Student: The target is DNA topoisomerase IV from Flavobacteriaceae, possibly a single domain: MSFKEGHFKTYLGERKDSSNLYRTKDLQIEYYRNQTDTFHIHWISNFEYELLKVNPKSKLDSIPFKVRITAIKNNYYKFRGAYQGSDFIQTGTTHIIQE

The starting antibody Fv is: VH: EVQLQQSGPELVKPGASVKMSCKASGYTFTIFQMHWVKQKPGQGLEWIGYIDPANGIIKYNEKFKGKATLTSDKSSSTAYMELSSLTSEDSAVYYCARGLYFAYWGQGTLVTVSA VL: DIVMTQSPATLSVTPGDRVSLSCRASQSIEILLHWYRQKSHESPRLLIKYSTKLHSGIPSRFSGSGSGSDFTLSINSVEPEDVGVYYCQNVLFYPWTFGSGTKLEIK

Computed backbone of the complex, before any changes:
């Protein structure tokens, strides 16, 4: 199973609400409620990637969000993510969606 | 196999309402948004809005607020659209379509508004 | 609302021709553009997603390009079954909007 391209759902922490993601080679498009956001995605390794908003609208948007995959299962992975320089760690899961 | 089966054609009088259905099968209904699209005879496509069955969030094209009402029923895996206060401008084929890109469409429901 | 302008309105071709269909957005929609073909009396069929990504099961003669506000659908050798109306779709800004369509015909 590849996590580098296709359709995914991401759940943050223990929340039941999710984002829809579509990944291309170099972009991640995120759909959450009525919002659509596009990020550059850069894979540092098979288990680490960075996200940076394509059209930043705030100072936070201009800071890379670094993600480390902490566990891989058949159709999803667990992750820890943080903005560079932030002490806050966001956890969650990202699931492959079959179209 | 993924399938979206829409209800049959409707012939209705001006001023009436009609409620059509889009029954989904072959996938978990709550995973994808359901969108609705209008096509007047011989004309292009017009997006009406979507409903997300997982959380009940709805987005309407402002042009269709007050005209269209979107609902869904998780237990039957069915999305519904009701059109109210029908006029001849509402005569069209109405499609349901699934997801962030419309890889799957229903076969369309023809609505004819006739005096 | 984002206006999607397609040109030409009608395109008449001979089988084997290479063709390009234009779609222009009234402001940048990045790569959030999909292409569909609709044959007579049928539901639309997805061809290309996110400007350049060929949908599963679509023949490789179809390709898409562009970003921002100018997009192109190309067919490198038109076949008779390609007859239909082609629509582009903005999916960045709500309301989602379709272009007016390009009708592809065989001479």
């Amino acid at each position: 199973m590849s996590f580098k391209e296709g359709h995914f759902k991401t759940y943050l922490g223990e929340r039941k609400d999710s984002s829809n993601l579509y990944r291309t080679k170099d972009l991640q498009i995120e759909y959450y409620r009525n919002q659509t956001d596009t990020f550059h995605i850069h894979w540092i390794s098979n288990f680490e990637y960075e996200l940076l908003k394509v059209n930043p609208k705030s100072k936070l948007d201009s800071i890379p969000f670094k993600v480390r995959i902490t566990a891989i299962k058949n159709n999803y992975y667990k992750f820890r993510g943080a903005y560079q320089g932030s002490d806050f760690i966001q956890t969650g899961t990202t699931h492959i969606i079959q179209e | 196999e993924v399938q979206l089966q829409q209800s049959g054609p409707e012939l209705v009088k001006p001023g009436a309402s009609v409620k059509m259905s889009c029954k989904a099968s072959g996938y978990t209904f709550t995973i994808f948004q359901m969108h609705w699209v209008k096509q007047k005879p011989g004309q292009g496509l017009e997006w009406i809005g979507y409903i997300d069955p997982a959380n009940g969030i709805i987005k309407y094209n402002e042009k269709f607020k007050g005209k269209a009402t979107l609902t869904s029923d998780k237990s039957s895996s069915t999305a519904y659209m009701e059109l109210s206060s029908l006029t001849s401008e509402d005569s069209a084929v109405y499609y349901c379509a699934r997801g962030l890109y419309f890889a799957y469409w229903g076969q369309g429901t023809l609505v004819t508004v006739s005096a | 609302d984002i206006v999607m302008t397609q040109s030409p309105a009608t395109l008449s071709v001979t089988p084997g021709d290479r063709v390009s269909l234009s779609c222009r957005a009234s402001q940048s929609i990045e790569i959030l553009l999909h292409w569909y073909r609709q044959k007579s009396h049928e539901s639309p069929r997805l061809l290309i997603k996110y400007s350049t990504k060929l949908h599963s099961g679509i023949p490789s003669r179809f390709s898409g390009s562009g970003s921002g506000s100018d997009f192109t659908l190309s067919i490198n050798s038109v076949e008779p079954e390609d007859v239909g109306v082609y629509y582009c779709q903005n999916v960045l800004f709500y309301p989602w909007t379709f272009g007016s369509g390009t009708k592809l015909e065989i001479k």

Where do they meet?

Tutor: On strands bearing His7, Tyr22, Ile29 and Tyr31, and loops bearing Arg33, Asn34 and Glu99. All structures and binding effects here are computed, not measured. Antibody residues are marked HC (heavy chain) or LC (light chain), numbered sequentially along each; unmarked residues are the target's.

Student: HC Tyr50 hydrogen-bonds to Asn34, and LC Glu30 to Thr38 and Asn55; LC Leu32 touches Ile29, and LC Leu92 touches Thr36. What about valine, glutamine, tyrosine and phenylalanine in their respective places?

Tutor: The modelled interface deteriorates sharply. No reliable pose emerges, so no single change can be blamed.

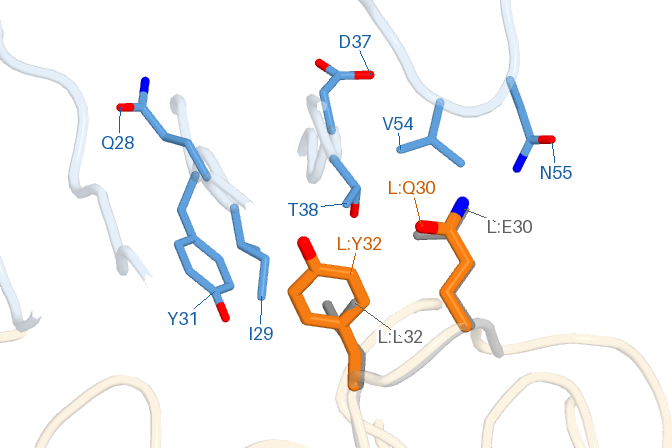
LC Tyr32 and Gln30 are overlaid on the earlier pose near Ile29, Thr38 and Asn55, with old side chains gray, new ones orange and target residues blue. Throughout, dashed lines are the polar contacts of just the one model drawn; the text follows the consensus of the predictions, so the two can differ.

Student: And valine alone in place of HC Tyr50, Asn34's partner?

Tutor: Predicted binding is improved, making this the current lead. Valine only grazes Asn34, and some light-chain packing on Tyr22 and Tyr31 disappears, so the contacts don't explain the gain.

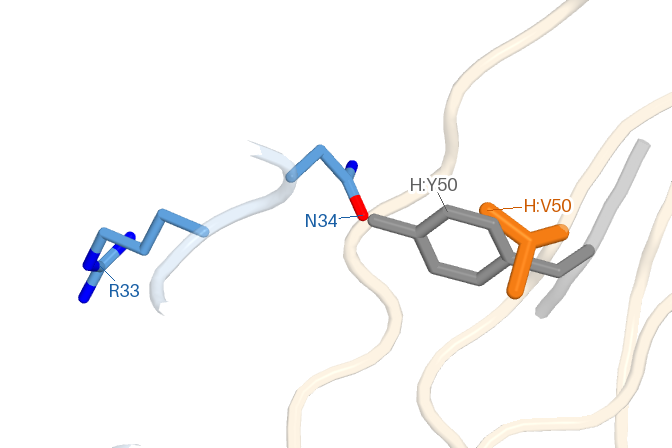
Valine replaces HC Tyr50 near Arg33 and Asn34.

Student: Next come leucine in place of HC Ile31, which touches Lys9 and Ile97; proline in place of HC Tyr101, against Tyr22 and Glu99; aspartate in place of LC Leu32, against Ile29; and asparagine in place of LC Tyr50, which contacts Tyr22, Ile29 and Tyr31.

Tutor: Predicted binding is much weaker, with no trustworthy pose. Removing rings and putting charge beside hydrophobic Ile29 are plausible costs.

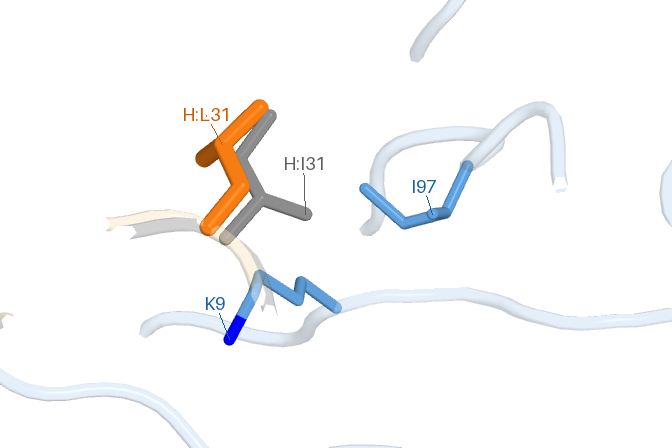
Leucine replaces HC Ile31 near Lys9 and Ile97, overlaid on the earlier pose.

Student: Suppose tyrosine returns in place of HC Val50, which grazes Asn34. Add aspartate in place of HC Asn55, which lacks steady contacts; tyrosine in place of HC Ile57, against Arg33; and isoleucine in place of LC Glu30, bonded to Thr38 and Asn55.

Tutor: The modelled interface improves, and all four changes enter the current lead. Three CDR-H2 residues now engage Arg33: HC Tyr50 hydrogen-bonds to its backbone, HC Asp55 forms a salt bridge, and HC Tyr57 lies against it. LC Ile30 meets Thr38 and Val54. Both charge pairing and nonpolar packing may help, but their shares are unknown.

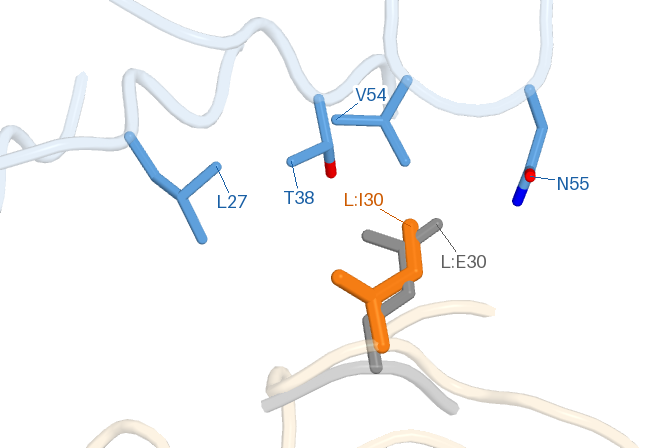
Isoleucine replaces LC Glu30 near Thr38, Val54 and Asn55.

Student: What about isoleucine back in place of HC Tyr57, which rests on Arg33?

Tutor: That is computed to be highly unfavorable. Isoleucine still touches Arg33, but the HC Asp55 salt bridge disappears. The ring may hold the arginine in position.

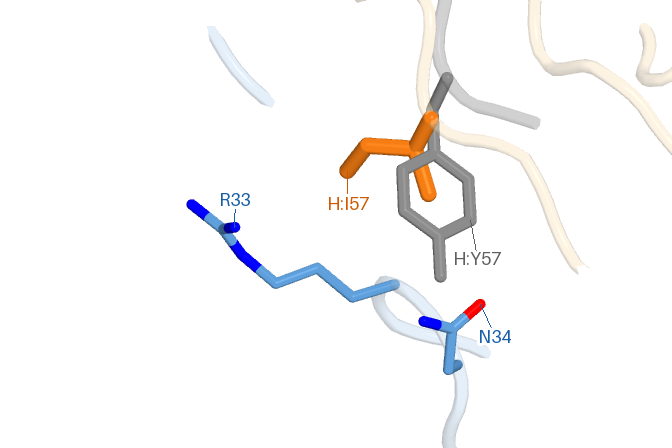
Isoleucine replaces HC Tyr57 near Arg33 and Asn34.

Student: And polar glutamine in place of that same HC Tyr57?

Tutor: Predicted binding is greatly reduced. Again Arg33 is touched but the bridge is lost, suggesting that polarity cannot substitute for an aromatic face.

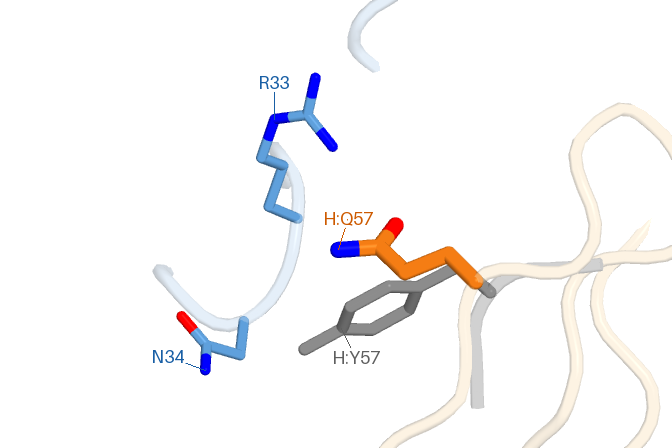
Glutamine replaces HC Tyr57 near Arg33 and Asn34.

Student: LC Leu32 sits against Ile29 from CDR-L1. How does phenylalanine fare in its place?

Tutor: Predicted binding is essentially unchanged, so leucine stays. The ring also reaches Thr38, while LC Tyr50 loses its Ile29 contact and Tyr31 hydrogen bond. Gains and losses may cancel.

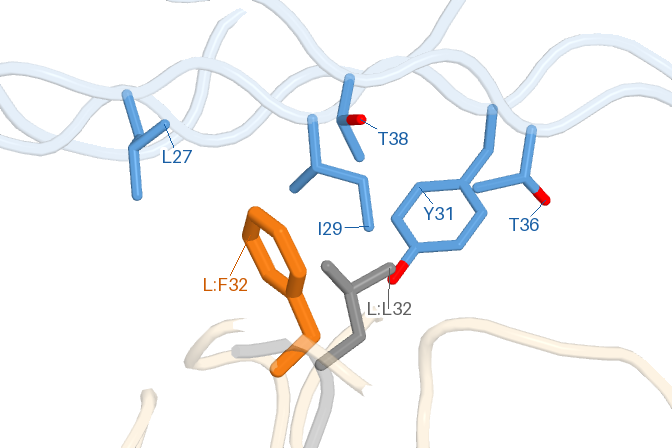
Phenylalanine replaces LC Leu32 near Ile29, Tyr31 and Thr38.

Student: Consider leucine in place of HC Tyr57, on Arg33; glycine in place of HC Arg98, salt-bridged to Glu99; glutamine in place of LC Lys49, which brushes Tyr22; and isoleucine in place of LC Tyr50, by Tyr22, Ile29 and Tyr31.

Tutor: This mutant is computed to be very unfavorable and has no dependable pose. Lost rings and lost charge could both contribute.

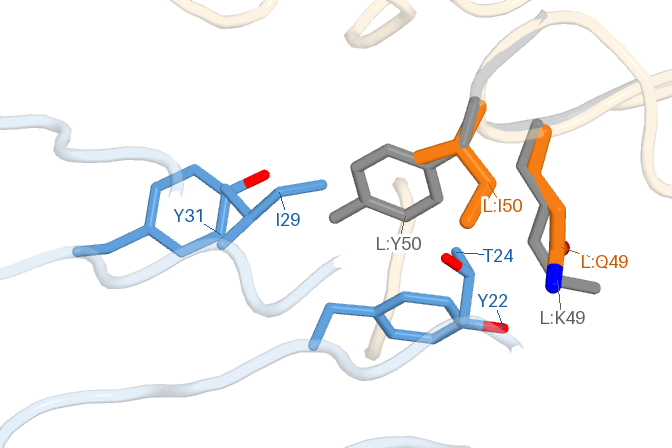
LC Ile50 and Gln49 are overlaid on the earlier pose near Tyr22, Ile29 and Tyr31.

Student: LC Tyr50, in CDR-L2, lies against Tyr22 and Ile29 and hydrogen-bonds to Tyr31. What does threonine alone do in its place?

Tutor: The modelled interface deteriorates greatly, despite new CDR-L3 contacts with Tyr31 and Thr36. Threonine keeps only Tyr22. The LC Phe32 mutant tolerates similar losses, so the bulk of the ring may matter more than any one contact.

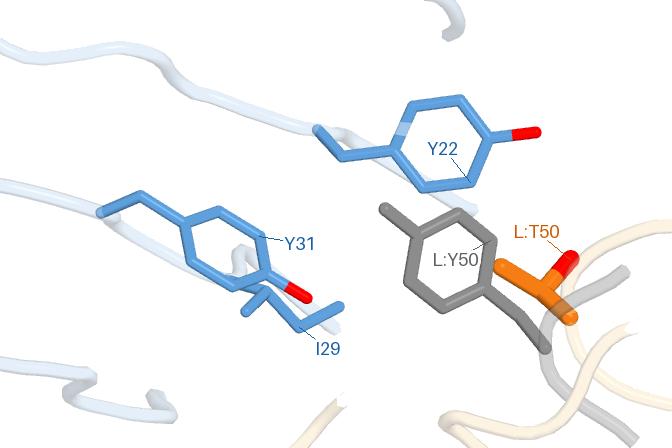
Threonine replaces LC Tyr50 near Tyr22, Ile29 and Tyr31.

Student: And serine in place of HC Arg98, Glu99's salt-bridge partner in CDR-H3?

Tutor: Predicted binding is far weaker. Serine makes no lasting contact, and HC Ile31 leaves Ile97. Glu99 probably needs a positive partner.

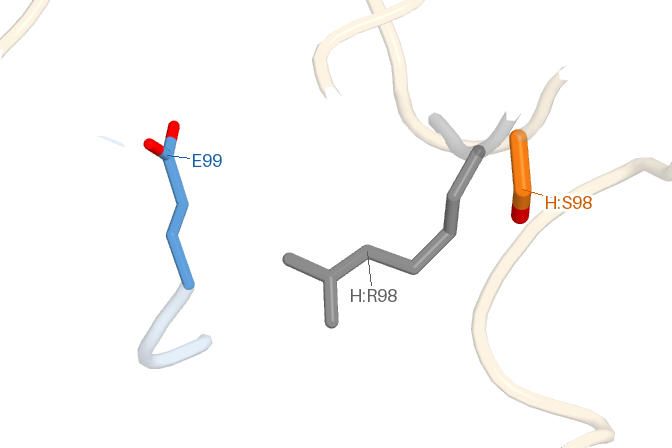
Serine replaces HC Arg98 near Glu99.

Student: What of asparagine in place of LC Leu92, which touches Thr36 from CDR-L3?

Tutor: It is computed to be favorable and joins the current lead. Asparagine hardly reaches Thr36, while LC Trp96 now packs against Tyr31. That contact also appears in poorer mutants, so the reason remains uncertain.

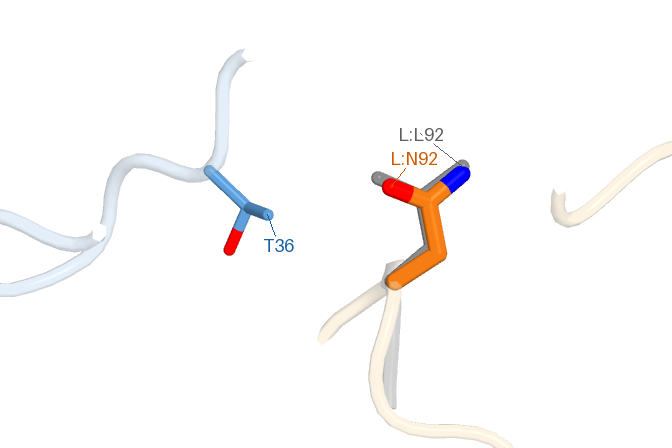
Asparagine replaces LC Leu92 near Thr36.

Student: Take phenylalanine in place of HC Tyr57, on Arg33; leucine in place of LC Tyr50, by Tyr22, Ile29 and Tyr31; arginine in place of LC Lys53, skimming Glu5 and Tyr22; and isoleucine in place of LC Val91, skimming Tyr31 and Thr36.

Tutor: Predicted binding is sharply reduced. HC Phe57 keeps Arg33, LC Arg53 pairs with Glu5, and the LC Ile91 backbone bonds to Tyr31, but LC Leu50 retains only Ile29. Given the threonine result, that lost ring is a suspect, though it isn't isolated here.

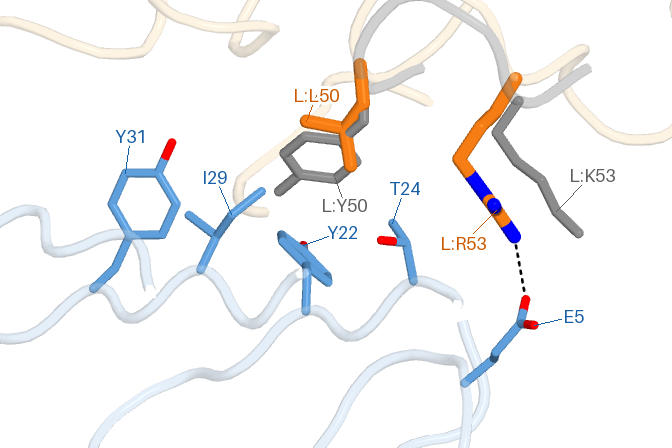
Leucine replaces LC Tyr50 and arginine replaces LC Lys53 near Glu5, Tyr22 and Ile29.

Student: How about histidine in place of HC Gln33, which just brushes Asn20?

Tutor: The modelled interface is about as good as before, and glutamine stays. Histidine is equally peripheral, which probably explains the indifference.

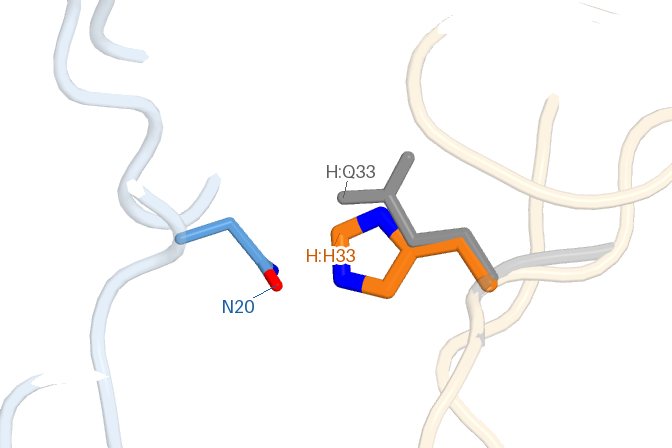
Histidine replaces HC Gln33 near Asn20.

Student: In CDR-H1, HC Phe32 touches His7, Ile97 and Glu99. What does tryptophan do in its place?

Tutor: Predicted binding is about the same, so phenylalanine stays. Tryptophan keeps His7 and Ile97. Glu99 switches its salt bridge from HC Arg98 to LC Lys49, which may compensate.

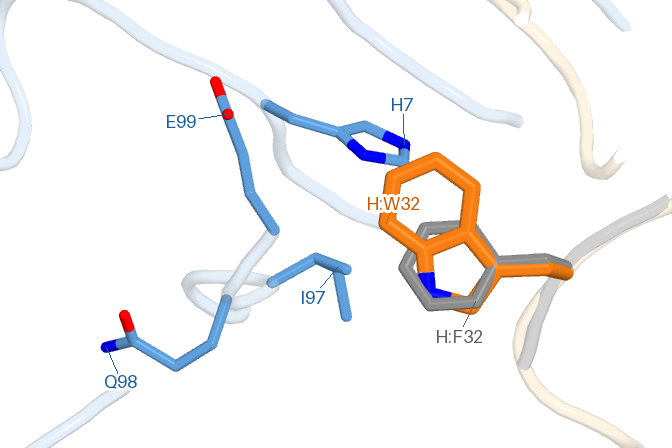
Tryptophan replaces HC Phe32 near His7, Ile97 and Glu99.

Student: And phenylalanine in place of HC Tyr50, which hydrogen-bonds to the Arg33 backbone?

Tutor: Predicted binding barely moves, and tyrosine stays. That bond goes, while HC Tyr57 gains one to the Asn34 backbone. The hydroxyl at HC position 50 seems dispensable.

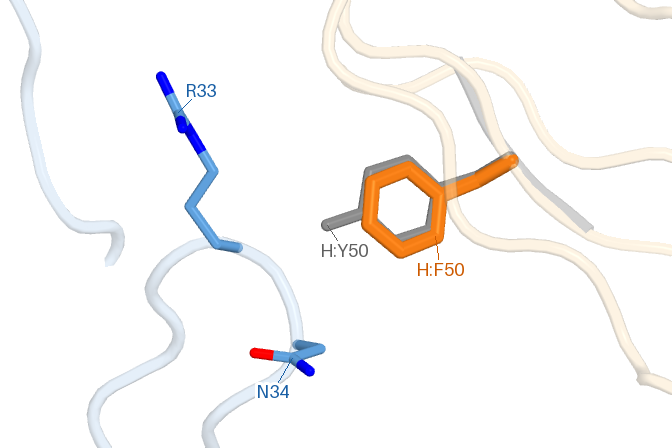
Phenylalanine replaces HC Tyr50 near Arg33 and Asn34.

Student: What happens with glycine in place of HC Tyr57, the ring on Arg33?

Tutor: Predicted binding is weaker. Glycine has no stable contact, and HC Asp55 loses both its salt bridge and its proximity to like-charged Asp17. The ring again seems to support the bridge, though the contacts don't clearly show why glycine costs less than isoleucine or glutamine.

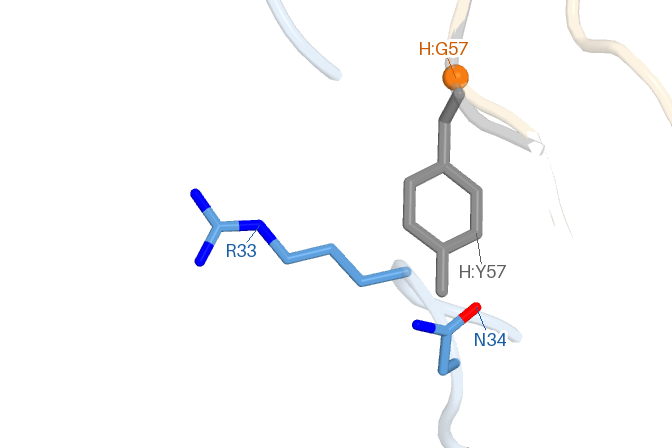
Glycine replaces HC Tyr57 near Arg33 and Asn34.

Student: Now take glutamate in place of HC Arg98, paired with Glu99; leucine in place of LC Ile31, against Leu27 and Ile29; serine in place of LC Tyr50, by Tyr22, Ile29 and Tyr31; and aspartate in place of LC Asn92, grazing Thr36.

Tutor: The modelled interface deteriorates badly, leaving no credible pose. Repulsion from Glu99 and the missing ring are likely contributors.

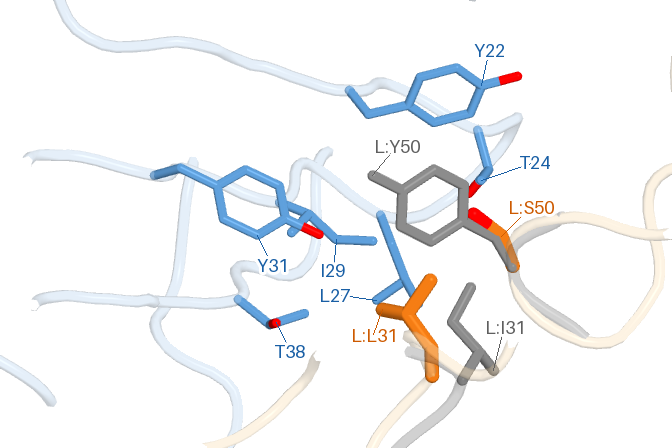
LC Leu31 and Ser50 are overlaid on the earlier pose near Tyr22, Leu27, Ile29 and Tyr31.

Student: Which design comes out best?

Tutor: The one carrying HC Asp55, HC Tyr57, LC Ile30 and LC Asn92, with HC Tyr50 restored. Its interface is confidently modelled, and its predicted binding is far stronger than the starting design's: VH: EVQLQQSGPELVKPGASVKMSCKASGYTFTIFQMHWVKQKPGQGLEWIGYIDPADGYIKYNEKFKGKATLTSDKSSSTAYMELSSLTSEDSAVYYCARGLYFAYWGQGTLVTVSA VL: DIVMTQSPATLSVTPGDRVSLSCRASQSIIILLHWYRQKSHESPRLLIKYSTKLHSGIPSRFSGSGSGSDFTLSINSVEPEDVGVYYCQNVNFYPWTFGSGTKLEIK

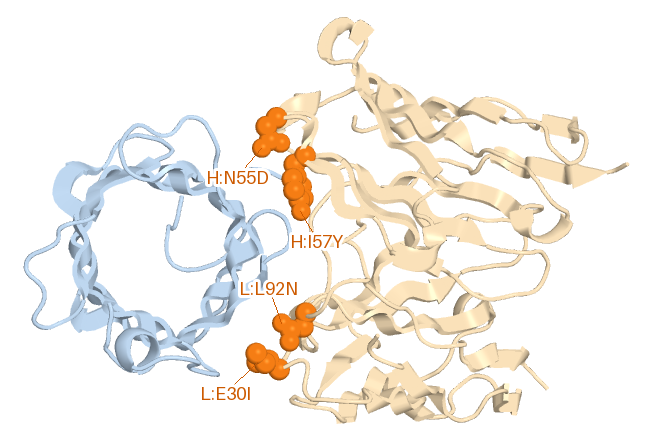
The final complex shows the target in pale blue, the binder in pale orange, and side chains differing from the start as orange spheres.

Student: So what does this target want?

Tutor: The predictions favor tyrosine at HC 57 against Arg33, apparently supporting a salt bridge from HC Asp55; arginine at HC 98 facing Glu99; and tyrosine at LC 50 across Tyr22, Ile29 and Tyr31. Nonpolar LC Ile30, Ile31 and Leu32 cover the patch around Leu27, Ile29 and Val54, while HC Phe32, Leu100 and Tyr101 cover His7, Tyr31 and Tyr22, though most of these lack individual tests. Asparagine is preferred to leucine at LC 92, and HC 32, 33 and 50 and LC 32 allow some variation. The predictions argue against giving up the rings at HC 57 and LC 50, or leaving Glu99 without a positive partner.